# Design review: a nanobody against a bacterial CHP02436-containing protein

Target sequence: MERIDKIEFAEIVKNRTKKFVVDNIRLFRDLPKTEEARIIGRQLLRSSSSVGANYRAACRARSKAEFGAKLSIVVEEADESVFWMEIMIEAEIMHAEKINPLMAEGTEILKIVSAARRTTMEK

Starting nanobody: QLQLQESGPGLVKPSETLSLTCTVSGGSISSGYYLWSWIRQPPGKGLEWIGHIQGGGTTKYNPSLENRVTISVDTSKNQFSLKLSSVTAADTAVYYCARTRLTSSMRLLIDYRGQGTLVTVSS

Predicted starting complex, target first:
Amino acid sequence: MERIDKIEFAEIVKNRTKKFVVDNIRLFRDLPKTEEARIIGRQLLRSSSSVGANYRAACRARSKAEFGAKLSIVVEEADESVFWMEIMIEAEIMHAEKINPLMAEGTEILKIVSAARRTTMEK
Amino acid sequence: QLQLQESGPGLVKPSETLSLTCTVSGGSISSGYYLWSWIRQPPGKGLEWIGHIQGGGTTKYNPSLENRVTISVDTSKNQFSLKLSSVTAADTAVYYCARTRLTSSMRLLIDYRGQGTLVTVSS
């Protein structure tokens, strides 16, 4: 309903991506103690952490070109995070009901940052 | 599935503090993914946004009210609350709690709203 400015948008997304990192850490703690769960879980932990860290870095960019480049990293890492969660479900590493809410959030972050990158290039 | 229910006194004396609680069921309020909002509708008038709180505790308030408004979260009870100090008859309204989310077009959208509760400010 209400339009917000760029400063508020960035703050909301920083908090959202930070929460995404924290939730992935919690998921990692709940994974089975098998070797494949550890390996796949580490990949997800790396990529989801990168989403939060790189979005925060993008907000400090000094140019539109730098902002766009850093957002591209965030897009890649968000997409990779969704991929690893899909693998966890399909390989039966973790039940879908535990993964789905976090995977849905990763997908929403991907949509938001992809649109923000596109909008930045247009403005 | 997600439900929001307002509760609190329906009558408040002038100069006192209006205090409302929104109880959320069918979803977690501790999620950083959504904004938890208060809106009101005075008799015969349109909806007025009061403010919101994001899952990290970050708040934003309507500038016309910001000196009198506090919004807070109690994650243990899955509730968020509104306090509006120094009320006058002008604060008589139906008060709604709502869940809002950020869109890629930099807009906040209400996707769930409570039934509303009438609060009358009268001697």

The site on the CHP02436-containing protein combined a helical surface with the N-terminal loop. Nonpolar target residues I4, F9 and I12 lay among polar ones, including E8, N15, R16, K19, D23 and E105. In the starting model, CDR1 reached toward target R16 and K19, CDR2 met E8, I12 and N15, and CDR3 ran along the N-terminal loop.

All structures and binding effects here were computed, and none was measured. Each step was compared with the incumbent, the best design up to that point. Numbering is sequential along each chain rather than by an antibody scheme, and residues below belong to the nanobody unless assigned to the target.

## CDR1 and CDR3 at the helices and N-terminal loop

Step 1 was Y33F+R107S. In CDR1, Y33 lay against target R16, K19 and E105 and hydrogen-bonded to D23, while R107 in CDR3 sat beside the like-charged target R3. The pair was predicted to be neutral, and the starting design stayed. F33 lost the hydrogen bond and touched target R16, E108, I109 and I112, while S107 met target M1 and R3. The ring may have sufficed without its hydroxyl, although the mutations could also have offset each other.

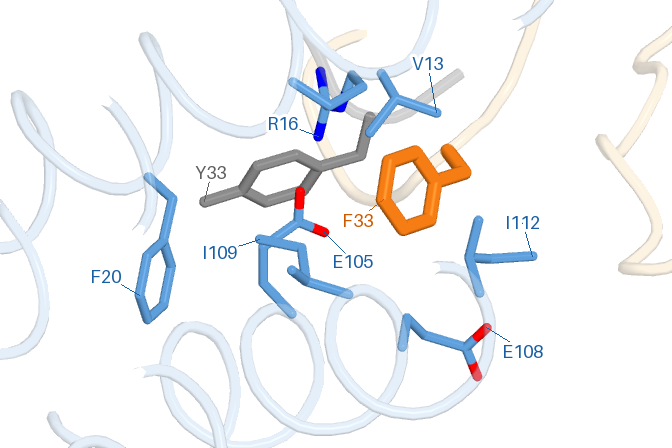
Y33F near target R16, E105, E108, I109 and I112, with the old side chain gray, the new one orange and target residues blue. The close-ups each come from a single predicted structure, whose polar contacts are dashed; the description keeps to bonds found in a majority of the models.

Step 2 was G32I+S105A. G32 in CDR1 grazed target R16 and K19, and S105 in CDR3 had no lasting contact. The combination was predicted to impair binding severely and was dropped. No reliable pose emerged. A branched isoleucine may have crowded the helix, but its effect was not separated from that of S105A.

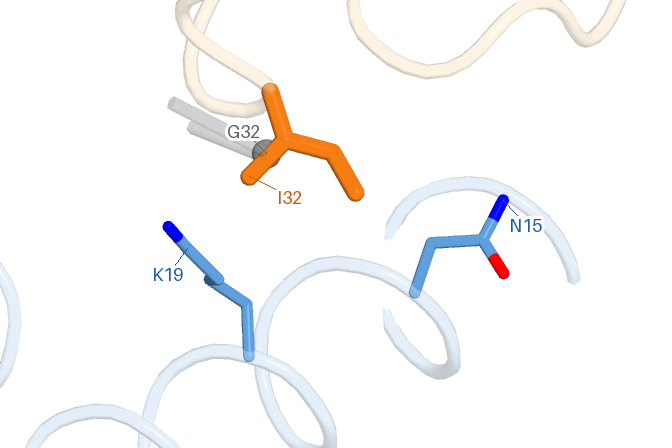
G32I beside target N15 and K19.

Step 3 was M106L, in CDR3. The methionine touched target I4, D5, K6 and F9, and its backbone hydrogen-bonded to that of I4. Leucine was predicted to improve binding greatly, and this design became the incumbent.

L106 exchanged the loop contacts for a place against target F9, I112 and A115. Elsewhere, Y33 reached target F20, K60 formed a salt bridge with target D5, and the backbone of nanobody L102 bonded to target R16. Hydrogen bonds from Q54 to the target I12 backbone and from T58 to target N15 were lost. The branched side chain probably suited the nonpolar helical patch, letting the nanobody settle differently.

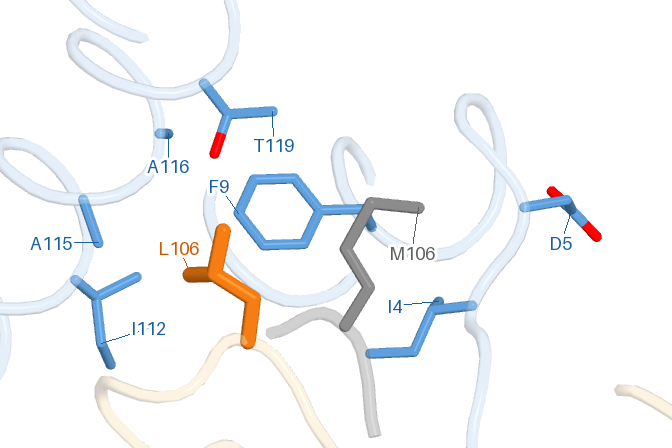
M106L among target I4, D5, F9, I112 and A115.

Step 4 introduced S104M where the CDR3 serine rested against target K111. It was predicted to be strongly deleterious and was not kept. The variant could not be placed with confidence, so a lack of room for methionine was only a possible explanation.

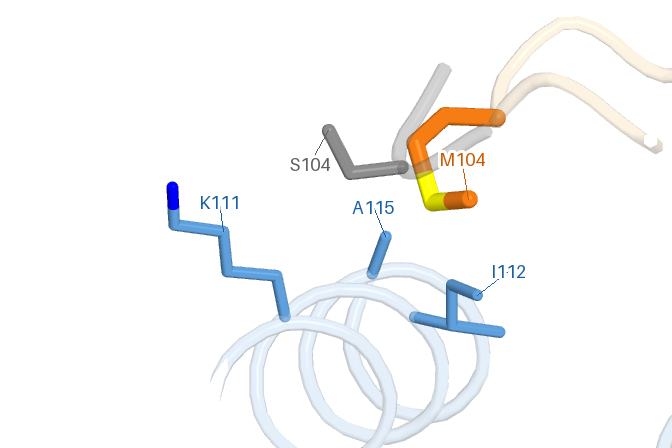
S104M laid onto the earlier design's pose, near target K111, I112 and A115.

Step 5, Y33N, replaced a tyrosine that now touched target R16, K19, F20 and E105 and bonded to D23. The mutation was predicted to impair binding, and tyrosine stayed. N33 reached only target R16 and K19, suggesting that a short amide could not cover the surface that a ring did.

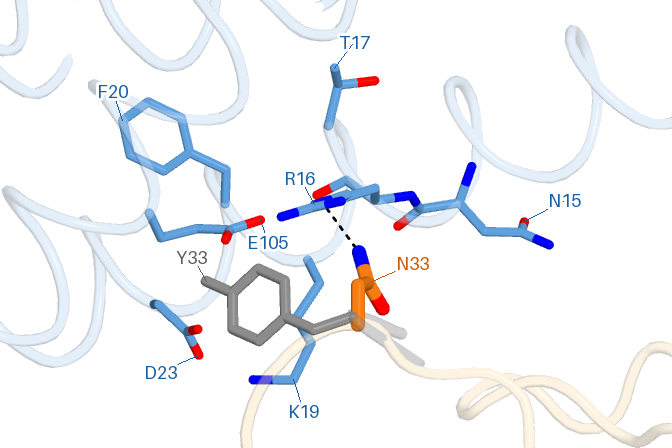
Y33N with target R16, K19, F20, D23 and E105.

In step 6, G32S changed a glycine in faint contact with target N15, R16 and K19. It was predicted to be beneficial and joined M106L in the incumbent. S32 rested on target N15 and hydrogen-bonded to its backbone. Q54 regained its bond to the target I12 backbone, and framework W49 met target E2. Serine appeared to supply a useful polar contact with little added bulk.

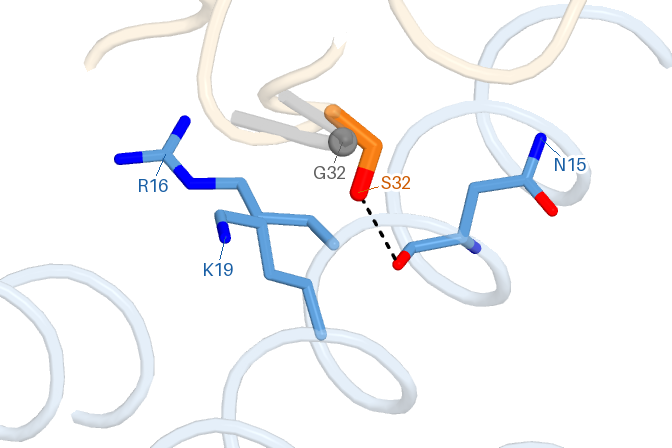
G32S beside target N15, R16 and K19.

## CDR3 around target F9

Step 7 was L102F+L109Y. Nanobody L102 lay against target F9, I12 and I112, with its backbone bonded to R16, while L109 only brushed target M1. The pair was predicted to impair binding greatly and was set aside.

F102 kept those nonpolar neighbors and added target I4 and V13, but lost the bond to R16. Y109 found no stable partner. S104 left target K111, L106 left target A115, and backbone bonds to the N-terminal loop returned. The larger ring may have pushed CDR3 away from the helices, although neither mutation was tested alone.

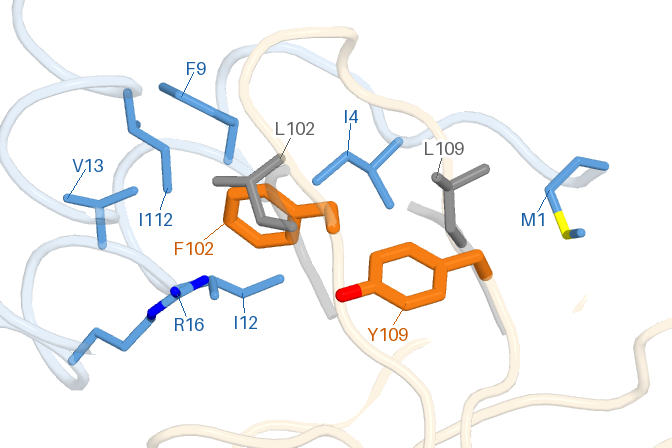
L102F+L109Y with target M1, I4, F9, I12, V13, R16 and I112.

Step 8 was the reversion L106M, at a leucine touching target F9 and A115. It was predicted to be deleterious, so leucine remained. M106 contacted target K6 and F9 and again bonded to the I4 backbone, while nanobody L102 traded target I112 for I4. As in step 3, methionine went with a position nearer the loop, whose hydrogen bonds apparently did not repay the lost helical packing.

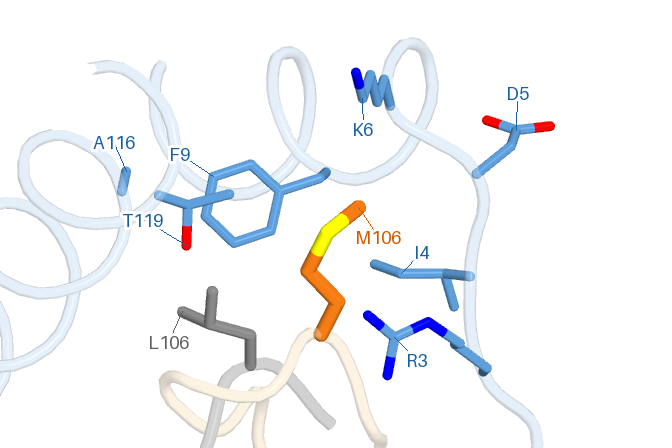
L106M near target I4, D5, K6, F9 and A116.

## The CDR1 and CDR2 margins

Step 9 combined I29V+T58N. I29 in CDR1 had no persistent target contact, and T58 in CDR2 hydrogen-bonded to target N15. The pair was predicted to improve binding, and both mutations were carried forward. V29 still had no steady partner, and N58 only skimmed target E8, E11, I12 and N15. W49 gained target M1, while K60 lost its salt bridge to target E8. These contacts did not explain the gain, and neither mutation could be credited alone.

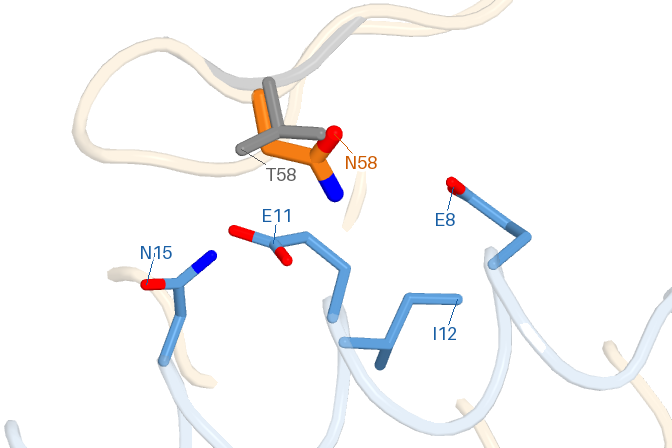
T58N beside target E8, E11, I12 and N15.

## CDR3 beside target K111

Step 10 applied S104M to the updated incumbent, where the serine still touched target K111. The mutation was again predicted to be strongly deleterious and was discarded. M104 contacted target K111 and A115, but nanobody L102 lost its bond to target R16, Y33 left target F20, and L106 bonded to the target I4 backbone. Accommodating the longer side chain probably displaced other parts of the interface.

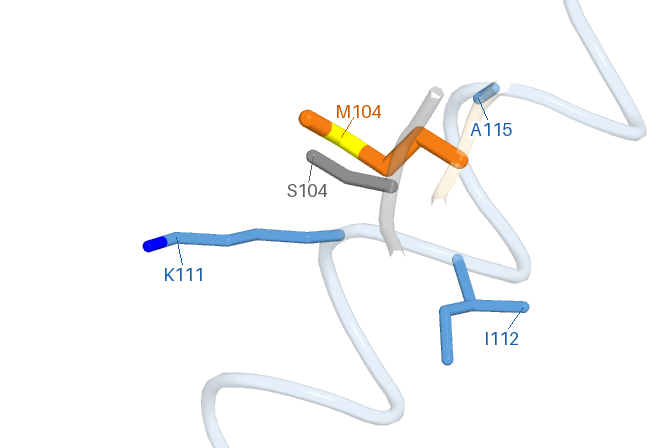
S104M with target K111, I112 and A115.

Step 11, T103F, altered a threonine that lightly touched target I112. It was predicted to impair binding markedly, and the incumbent stood. F103 made no lasting contact, S104 lost target K111, and the bond from nanobody L102 to target R16 disappeared. Backbone bonds to target E2 and I4 returned, suggesting that added bulk had again shifted CDR3 toward the N-terminal loop.

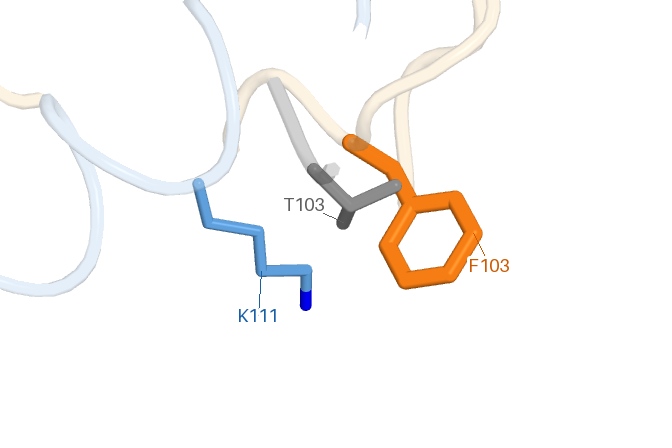
T103F near target K111.

## CDR1 along the target's N-terminal helix

Step 12 repeated Y33N in the current background, where the tyrosine contacted target R16, K19, F20 and E105 and bonded to D23. It was predicted to be deleterious and was not adopted. N33 retained only target K19. L106 gained target I112, but this apparently did not make up for the missing ring.

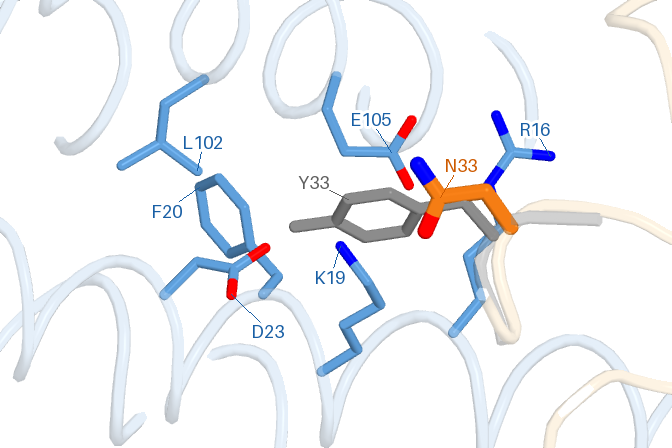
Y33N among target R16, K19, F20, D23 and E105.

Step 13 was S32Q+Y33K, changing both the serine bonded to the target N15 backbone and the tyrosine spanning target R16, K19, F20, D23 and E105. Together they were predicted to be highly deleterious, and neither was kept. Q32 touched target K19 without the serine's hydrogen bond, and K33 lay against the positively charged target R16. Charge repulsion, the lost ring and the lost bonds could all have contributed.

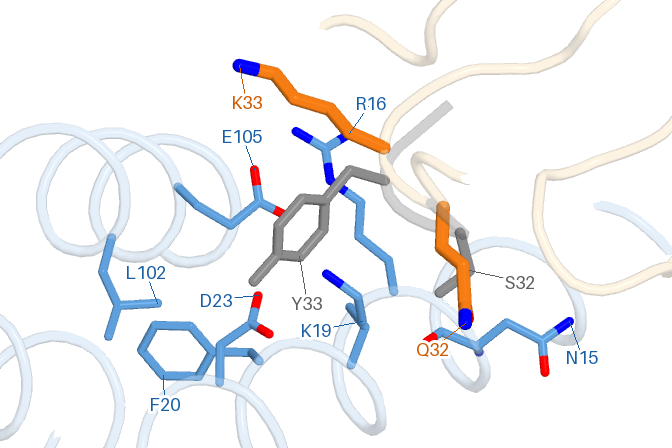
S32Q+Y33K with target N15, R16, K19, F20, D23 and E105.

In step 14, L35S replaced a leucine resting on target I12. This was predicted to impair binding severely, and leucine was retained. No dependable pose was obtained. A small polar residue would plausibly leave a gap in the nonpolar cover over target I12.

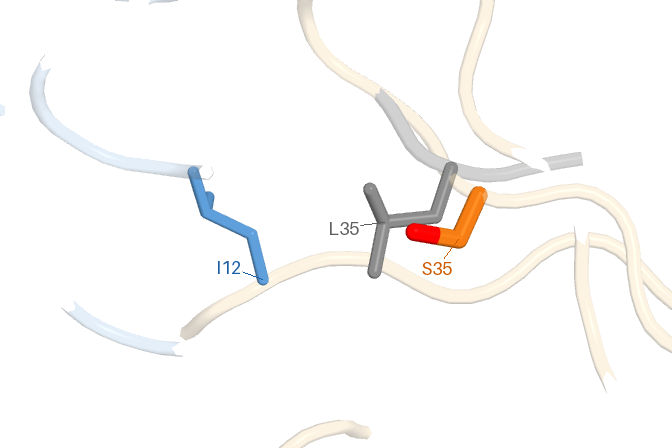
L35S beside target I12.

Step 15 was Y33R, again at the tyrosine bonded to target D23 and lying against R16, K19, F20 and E105. Arginine was predicted to be deleterious, leaving the incumbent unchanged. R33 formed a salt bridge with target E105 but also brought positive charge close to R16. The salt bridge seemed a poor substitute for an uncharged aromatic ring, consistent with the other variants here.

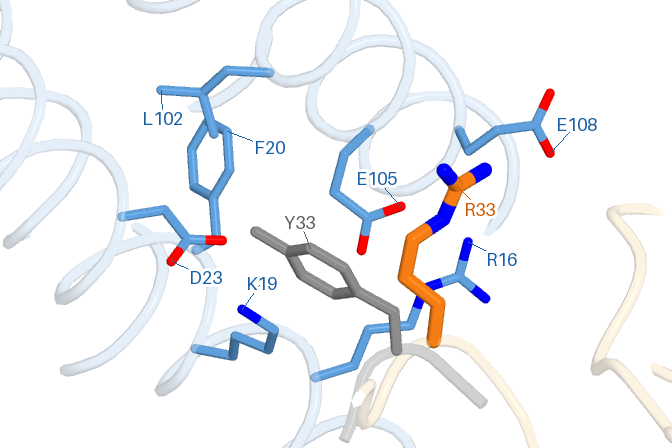
Y33R near target R16, K19, D23, E105 and E108.

## CDR3 at the target's N-terminus

Step 16, R107N, removed an arginine that now formed a salt bridge with target E2. The mutation was predicted to be neutral, and the incumbent kept arginine. N107 had no stable contact, while L106 gained target I112. Together with step 1, this suggested that the charge at 107 contributed little, as is common for salt bridges at an interface's edge.

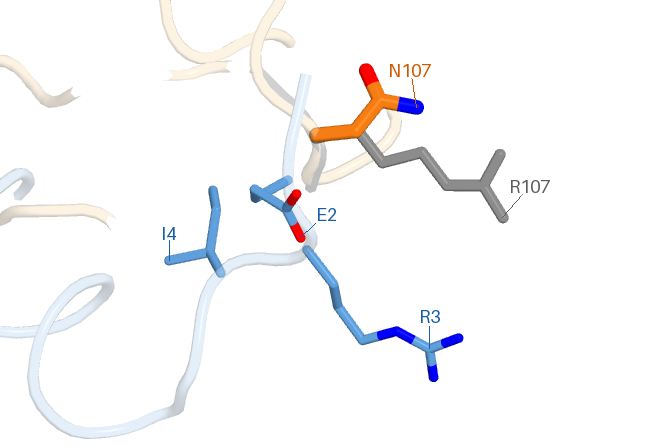
R107N beside target E2, R3 and I4.

## The whole interface

The best design carried I29V+G32S+T58N+M106L. These mutations together were predicted to improve binding greatly over the start, and the interface was modelled with confidence.

Final nanobody: QLQLQESGPGLVKPSETLSLTCTVSGGSVSSSYYLWSWIRQPPGKGLEWIGHIQGGGNTKYNPSLENRVTISVDTSKNQFSLKLSSVTAADTAVYYCARTRLTSSLRLLIDYRGQGTLVTVSS

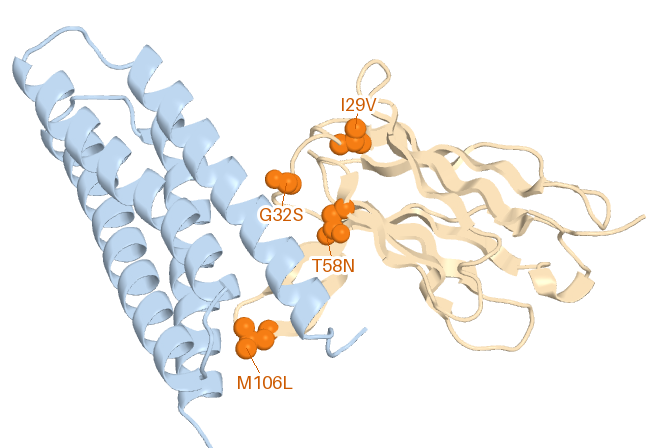
The final complex, with the target pale blue, the nanobody pale orange and side chains that differ from the start as orange spheres.

The predictions favored a nonpolar core of nanobody leucines: L35 on target I12, L102 on target F9, I12 and I112, and L106 on target F9 and A115. Beside it, they favored an aromatic ring at 33 against target R16 and a serine at 32 bonded to the target N15 backbone. H52, Q54 and K60 supplied further polar contacts but were never varied. V29 and N58 were supported only as a pair, and position 107 tolerated the loss of its charge.

The predictions disfavored a short polar or positively charged residue at 33, serine at 35, methionine at 106, and bulky replacements for T103 or S104. Larger residues at 32 and 102 also fared poorly, though only in paired mutations. Backbone hydrogen bonds between CDR3 and the target's N-terminal loop recurred in poorer designs, so the models favored keeping CDR3 seated on the helices over gaining those bonds.